Interviewer: An arginine on a target helix meets both antibody chains at this site. The target is a metal ABC transporter substrate-binding protein from Cellulomonas carbonis: MAVDPVTGVLHLTGELDAESGPTLLSDLVRHAVEARDVVVDASGLTFVDHTAVQALLHARRAAEAAGGGLVVVGASDVLTWLAHECGAGDLLGTE

The starting binder is an antibody Fv: VH: EVQLVESGGGLVQPGGSLRLSCATSGYTFSSYPIHWMRQAPGKGLEWVAGISTRSGRTSHNQRFMDRFTISVDKSTSTAYMQMNSLRAEDTAVYYCAREKVEKVDGEVILTIVWGQGTLVTVSS VL: DIQMTQSPSSLSASVGDRVTITCRASQDILKGVNWYQQKPGKAPKLLIYYTHNLQSGVPSRFSGSGSGTDYTLTISSLQPEDFATYYCQQDFSDPWTFGQGTKVEIK

Predicted complex (target, then binder):
């Protein structure tokens, strides 16, 4: 996970699954508490499964609980399909 | 002091409707989500729904099949749950709770503050 | 929905005993488990969040552990005020789901 110092966008890279999920989720939550509105760029994710959607939804709830929000942009076709399968299409931003 | 006070419970006939209120004080209402839980007498806890007070985004337990909807009124710092087509199995104490996450001294802290509950009894 | 299976459903113990309550999730919940204490006629009280973190004001005799699907609440030396019902709850995924509860009673 890398934060763009100019835009504040969080850039995810690599795999998001049950093995990598806890660490990434912890990092996302820590960032969300500091930022008001979080934009997560998922375009660098090379592998995602249904655990990825659940982790991102959890991060959004944490952002909301911290007084902000979270939206995911740059989702692959696979992540987009998984989000809709989970009833979570509103996680995905219009950008 | 953060306080949540539920009201609007009571006796209602099957098929009836009831609106529960969750009056909040002691914090910035529009910043933190509200959740509704219930507990049937002598039974365990069940999550009903949640709402982001900031955005209005809601999440509902599909078990209730849209019979229960939640809303907020930011001007009165109050959350509501509209309960329709009530059944005997909906008899329970209903709680609202506020979820807050914050960072204190570098640590992420979760706080959930519950109200004391309001009893809904569905009986002919 | 994620099922949370709590064990045991009840137990009897004496003051000073070590008490262990377990909770199994139907899938990996990435440490997204909270533990609540509820006394009769009262709202639940959050004890432990995100597996092992103690809520402010919770005595250090309470601890939590686990990962993946298996989680544990431990009371190292049971006190009179600890006789209550305990619930695990996952907040990893909507809907939030609770275990069925563990009633801890005086032996």
């Amino acid at each position: 996970m890398a934060v763009d110092p100019v835009t504040g966008v969080l850039h995810l890279t690599g795999e998001l699954d049950a093995e990598s999920g806890p660490t990434l989720l912890s990092d996302l939550v820590r960032h969300a508490v500091e930022a008001r509105d979080v934009v997560v760029d998922a375009s660098g994710l090379t592998f995602v499964d249904h655990t990825a959607v659940q982790a991102l939804l959890h991060a959004r709830r944490a952002a909301e609980a911290a007084g902000g929000g979270l939206v995911v942009v740059g989702a692959s076709d696979v992540l987009t399909w998984l989000a809709h399968e989970c009833g979570a299409g509103d996680l995905l931003g219009t950008e | 002091e953060v306080q949540l006070v539920e009201s609007g419970g009571g006796l209602v006939q099957p098929g009836g409707s009831l609106r529960l209120s969750c009056a909040t004080s002691g914090y910035t209402f529009s910043s933190y989500p509200i959740h509704w839980m219930r507990q049937a007498p002598g039974k365990g806890l069940e999550w009903v729904a949640g709402i982001s007070t900031r955005s209005g985004r809601t999440s509902h337990n599909q078990r209730f099949m849209d019979r229960f909807t939640i809303s907020v009124d930011k001007s009165t710092s109050t959350a509501y749950m509209q309960m329709n087509s009530l059944r005997a199995e909906d008899t329970a104490v209903y709680y609202c709770a506020r979820e807050k996450v914050e960072k204190v001294d570098g640590e992420v802290i979760l706080t959930i503050v519950w109200g004391q509950g309001t009893l809904v009894t569905v009986s002919s | 929905d994620i099922q949370m299976t709590q064990s045991p459903s009840s137990l009897s113990a004496s003051v000073g005993d070590r008490v262990t309550i377990t909770c199994r999730a139907s899938q990996d919940i990435l440490k997204g488990v909270n533990w609540y204490q509820q006394k009769p006629g009262k709202a639940p009280k959050l004890l432990i969040y995100y597996t092992h973190n103690l809520q402010s004001g919770v005595p250090s005799r309470f601890s939590g552990s686990g990962s993946g699907t298996d989680y544990t609440l431990t009371i190292s030396s049971l006190q009179p005020e600890d006789f209550a019902t305990y619930y695990c709850q996952q907040d990893f995924s909507d809907p939030w789901t609770f275990g069925q509860g563990t009633k801890v009673e005086i032996k």

How should we read its variants?

Designer: Every structure and effect on binding here is a computed best guess, not a measurement. H: and L: mark the binder's heavy and light chains, each numbered sequentially, and unprefixed residues are the target's.

Interviewer: H:P33 rests against E64 and A65, and H:E99 against R61 and A65. Is binding diminished with H:P33H and H:E99D?

Designer: Yes, predicted binding is diminished. The histidine adds a hydrogen bond to E64, but the shorter aspartate loses R61, and H:Y32 slips off A65 and A66. Those losses may outweigh the gain, though neither mutation is isolated.

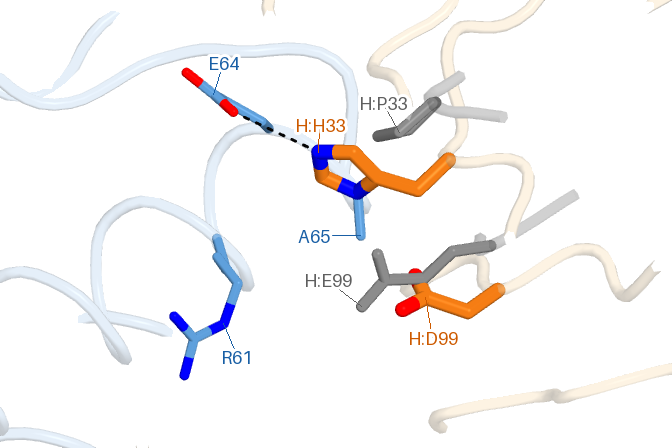
H:P33H and H:E99D beside R61, E64 and A65, with old side chains gray, new ones orange and target residues blue. Throughout, dashed lines are the polar contacts of just the one model drawn; the discussion ignores those that don't recur across predictions.

Interviewer: The L:D91 backbone hydrogen-bonds to H58 and R61, while L:S93 grazes Q54 and R61. Do L:D91E and L:S93G give better affinity than the running best has?

Designer: No, about equal predicted affinity. The glutamate still bonds to both partners, and glycine appears to give up little.

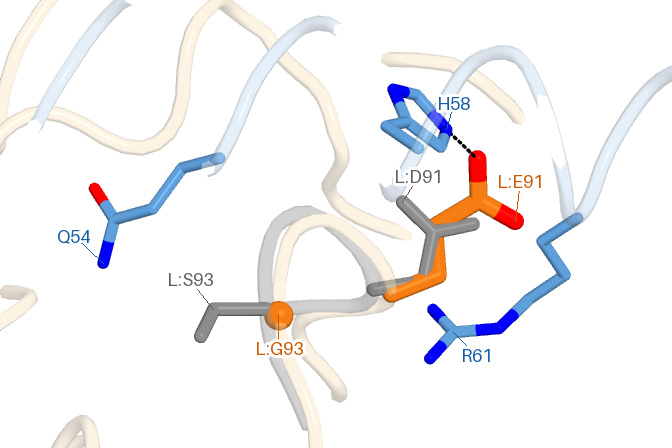
L:D91E and L:S93G with Q54, H58 and R61.

Interviewer: H:K103, in CDR-H3, lies against V33 and forms a salt bridge with E34. What's the binding outcome of H:K103R?

Designer: No meaningful shift is predicted. Arginine keeps the bridge and hydrogen-bonds to the R30 backbone, but approaching that residue's positive charge may cancel the benefit.

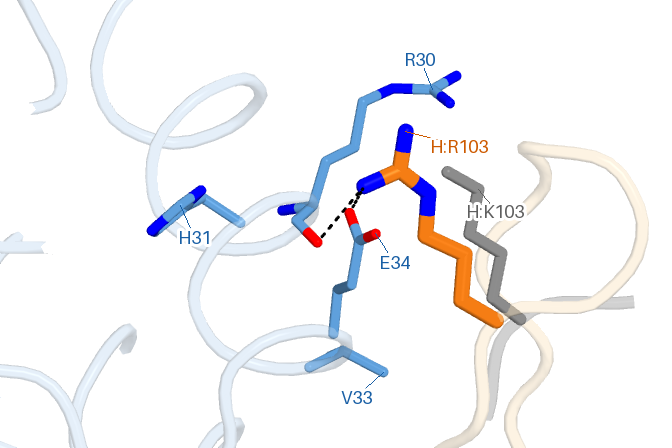
H:K103R with R30, H31, V33 and E34.

Interviewer: H:P33 contacts E64 and A65, and H:K100 only brushes A65. Does H:P33N with H:K100T strengthen or weaken the complex?

Designer: It strengthens the modelled complex and becomes the running best. Asparagine hydrogen-bonds to the R61 backbone, which proline's side chain cannot do, and H:S52 gains a bond to E64. Threonine still just brushes A65, so the new bonds are a plausible reason, but the credit belongs to the pair.

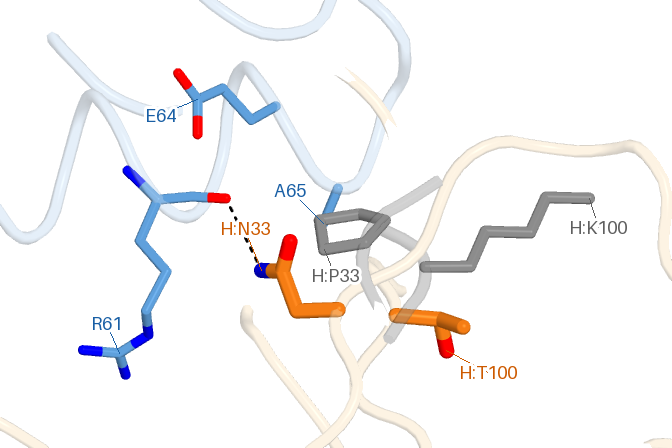
H:P33N and H:K100T with R61, E64 and A65.

Interviewer: H:R57, in CDR-H2, sits against R60 and forms salt bridges with E64 and D90. L:S93 now hydrogen-bonds to Q54. Is binding diminished with H:R57Y and L:S93T?

Designer: Yes, greatly diminished in the prediction. The variant has no reliable placement, so its contacts are unknown. Losing the charge that pairs with two acids is a likely cause.

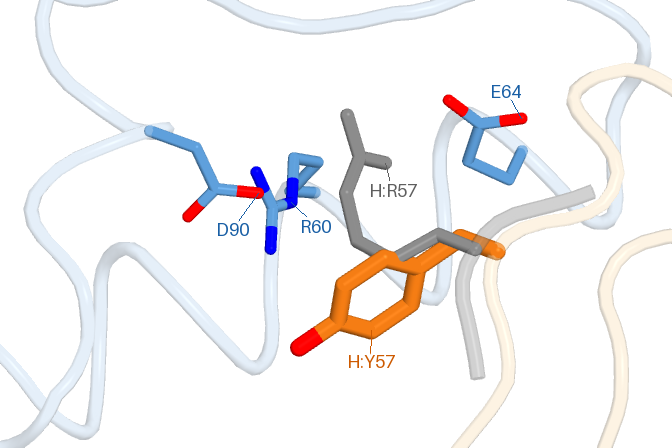
H:R57Y with R60, E64 and D90.

Interviewer: L:F92, in CDR-L3, leans on Q54 and A55. Does L:F92M give better affinity?

Designer: Yes, better predicted affinity, and it is carried forward. Methionine touches L25, Q54 and H58, suggesting that a flexible hydrophobic chain fits between these helices better than a rigid ring.

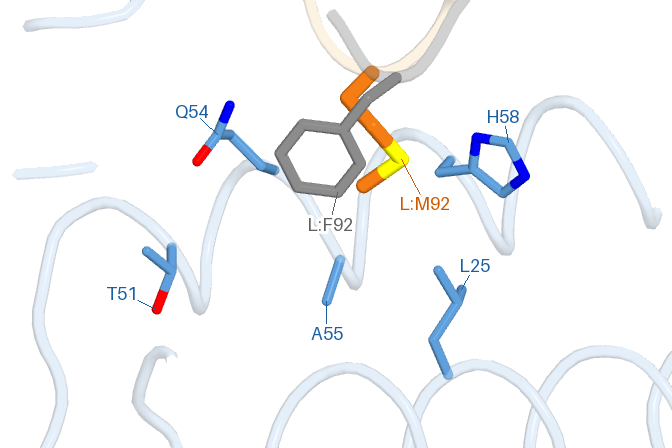
L:F92M with L25, T51, Q54, A55 and H58.

Interviewer: H:S52 hydrogen-bonds to E64, and L:Q27 skims H50 and Q54. What's the outcome of H:S52I with L:Q27P?

Designer: A large reduction in expected binding, with no dependable docking. Isoleucine removes the hydroxyl that serves E64, and proline could distort CDR-L1. Either might be responsible.

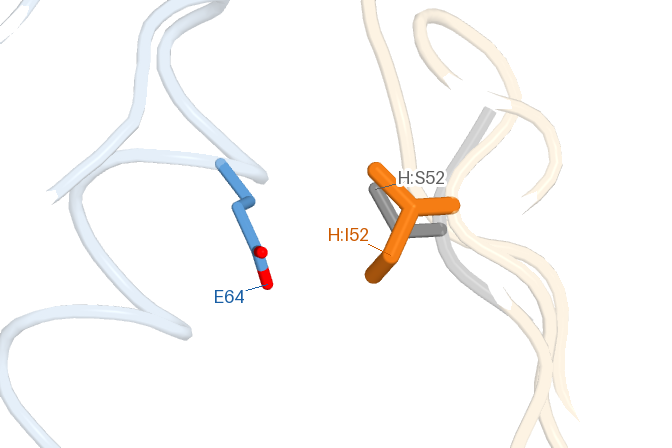
H:S52I with E64.

Interviewer: H:R57 still pairs with E64 and D90, while L:S93 now hardly reaches Q54. Does H:R57Y with L:S93Q strengthen or weaken the complex?

Designer: It sharply weakens the predicted complex, again leaving the placement uncertain. Both tyrosine variants point to the lost arginine, although both also alter L:S93.

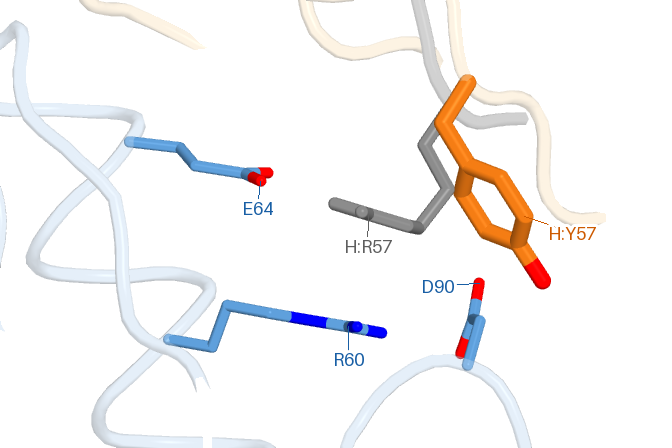
H:R57Y laid onto the earlier design's pose, with R60, E64 and D90.

Interviewer: H:K103 pairs with E34, and L:G32, in CDR-L1, makes no lasting contact. Is binding diminished with H:K103R and L:G32V?

Designer: No, it is predicted to be enhanced, and both join the running best. Arginine keeps E34, touches V33 and bonds to the R30 backbone, while valine settles against H58. Since H:K103R alone changed little earlier, valine may matter more, but the background differs.

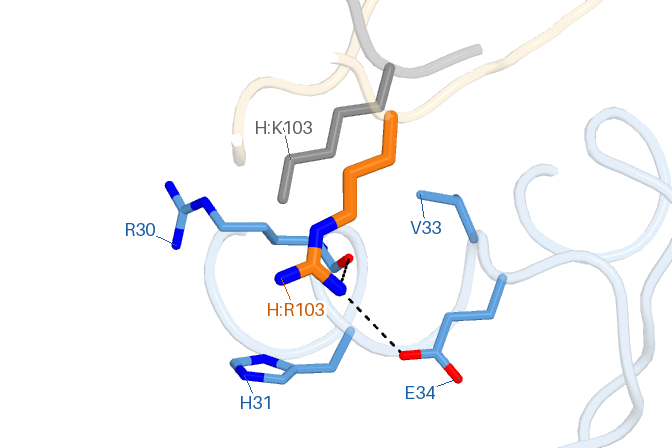
H:K103R with R30, H31, V33 and E34.

Interviewer: H:Y32, in CDR-H1, only grazes E64 and A65. Does H:Y32T give better affinity?

Designer: No, computed affinity is about equal. Threonine grazes the same residues, so the ring seems to contribute little.

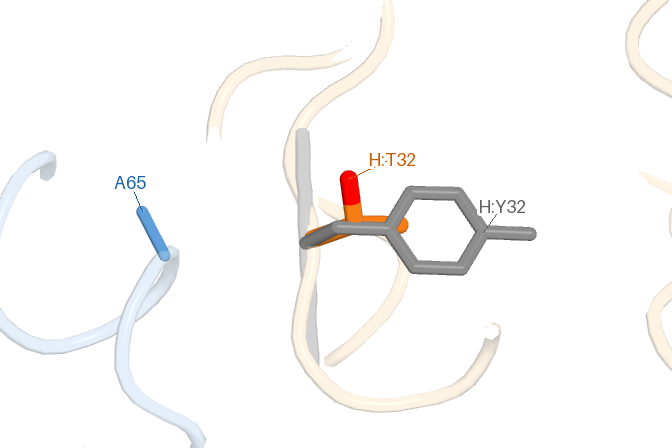
H:Y32T with A65.

Interviewer: H:S30 has no stable contact, while H:R103 engages R30, V33 and E34. What's the outcome of H:S30H with H:R103I?

Designer: A reduction in predicted binding. Histidine finds no steady partner either. Isoleucine touches V33 and E34 but forms neither the salt bridge nor the backbone bond, which probably explains the decline.

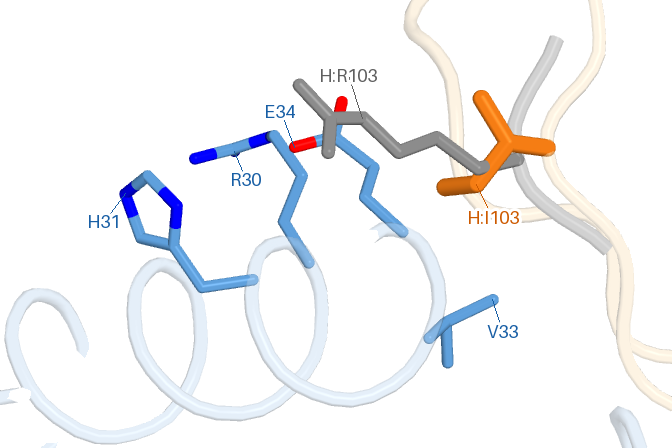
H:R103I with R30, H31, V33 and E34.

Interviewer: L:K31 rests on P22. Does L:K31Q strengthen or weaken the complex?

Designer: It does neither in the prediction. Glutamine rests there too, so the contact apparently needs no charge.

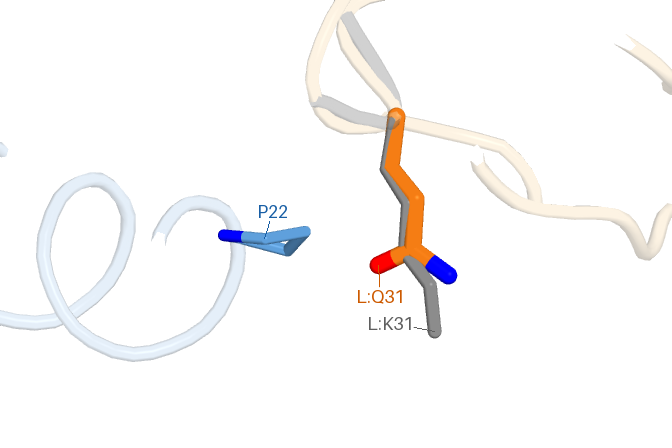
L:K31Q with P22.

Interviewer: H:V108 lies against V29 and R30. L:D91 has a backbone bond to H58 and a salt bridge with R61. Is binding diminished with H:V108M and L:D91Q?

Designer: Yes, modelled binding falls steeply. Glutamine keeps H58 but loses the bridge, and methionine retains only V29. Removing the charge facing R61 is a plausible cause, though the longer methionine may share the blame.

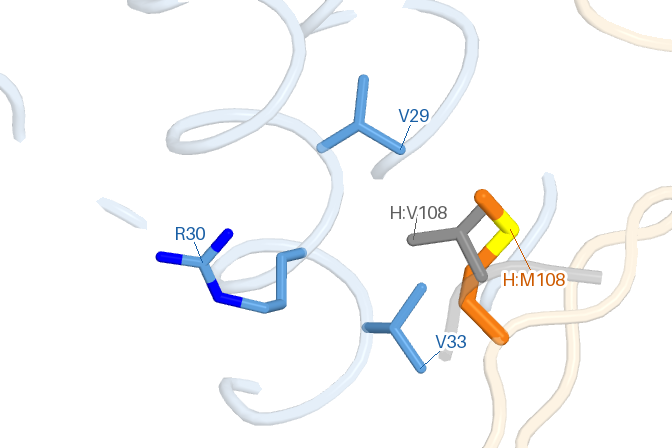
H:V108M with V29, R30 and V33.

Interviewer: H:Y32 remains at the fringe of E64 and A65, while L:L30 nestles among G21, P22, L25 and T51. Do H:Y32I and L:L30R give better affinity?

Designer: No, far poorer predicted affinity, with no trustworthy bound arrangement. Since H:Y32 tolerates threonine, the likelier problem is a long, charged arginine in a largely nonpolar patch.

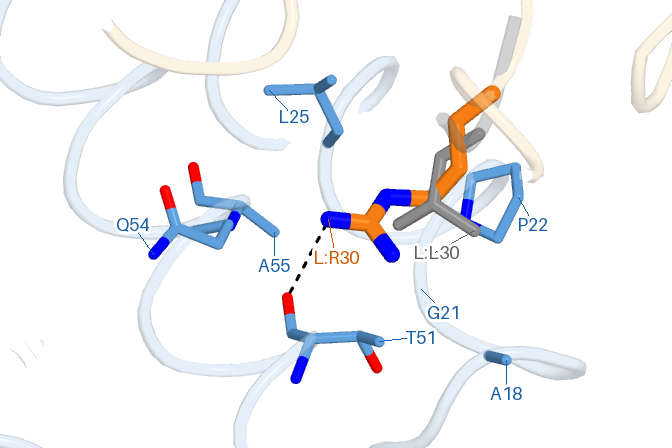
L:L30R with nearby residues including G21, P22, L25 and T51.

Interviewer: L:L30 occupies that same patch, and H:G106 just brushes R30. What's the outcome of H:G106D with L:L30E?

Designer: A large reduction in computed binding. Aspartate still only brushes R30. Glutamate loses L25 and T51, while L:K31 and L:V32 come off P22 and H58. The patch seems to disfavor either charge, though neither L:L30 mutation appears alone.

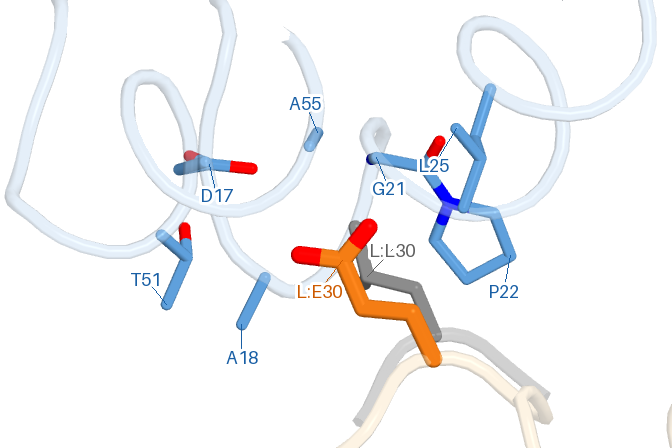
L:L30E with nearby residues including D17, G21, P22, L25 and T51.

Interviewer: Which design is best overall?

Designer: The one carrying H:P33N, H:K100T, H:K103R, L:G32V and L:F92M, predicted to bind far better than the start: VH: EVQLVESGGGLVQPGGSLRLSCATSGYTFSSYNIHWMRQAPGKGLEWVAGISTRSGRTSHNQRFMDRFTISVDKSTSTAYMQMNSLRAEDTAVYYCARETVERVDGEVILTIVWGQGTLVTVSS VL: DIQMTQSPSSLSASVGDRVTITCRASQDILKVVNWYQQKPGKAPKLLIYYTHNLQSGVPSRFSGSGSGTDYTLTISSLQPEDFATYYCQQDMSDPWTFGQGTKVEIK

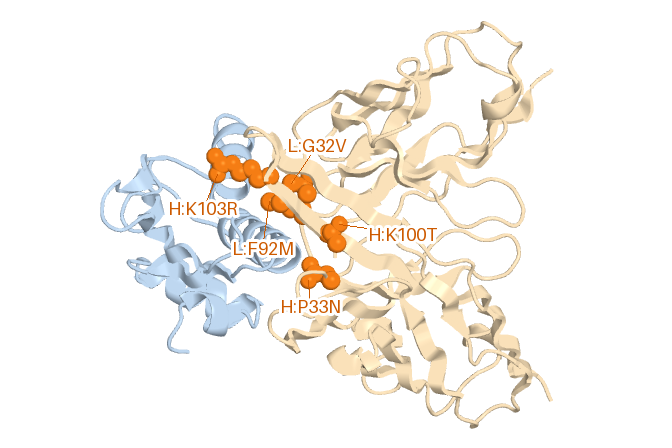
The final complex, with the target pale blue, the binder pale orange and side chains that differ from the start as orange spheres.

Interviewer: What does this target want from a binder?

Designer: The predictions favor matched charges: acids at L:91 and H:99 facing R61, arginine at H:57 for E64 and D90, and a positive side chain at H:103 for E34. H:R54 also pairs with D37, though no variant probes it. Small polar residues appear to suit the central helix, with H:N33 bonding to its backbone and H:S52 to E64.

On the light chain, they favor aliphatic side chains: leucine at L:30 against P22 and L25, valine at L:32 against H58, and methionine at L:92 beside Q54 and A55. Only the methionine's gain is isolated. H:32 and L:31 tolerate some change. With the caution that paired mutations require, avoid charge at L:30, neutral replacements at H:57, H:103 or L:91, and a bulky hydrophobic residue at H:52.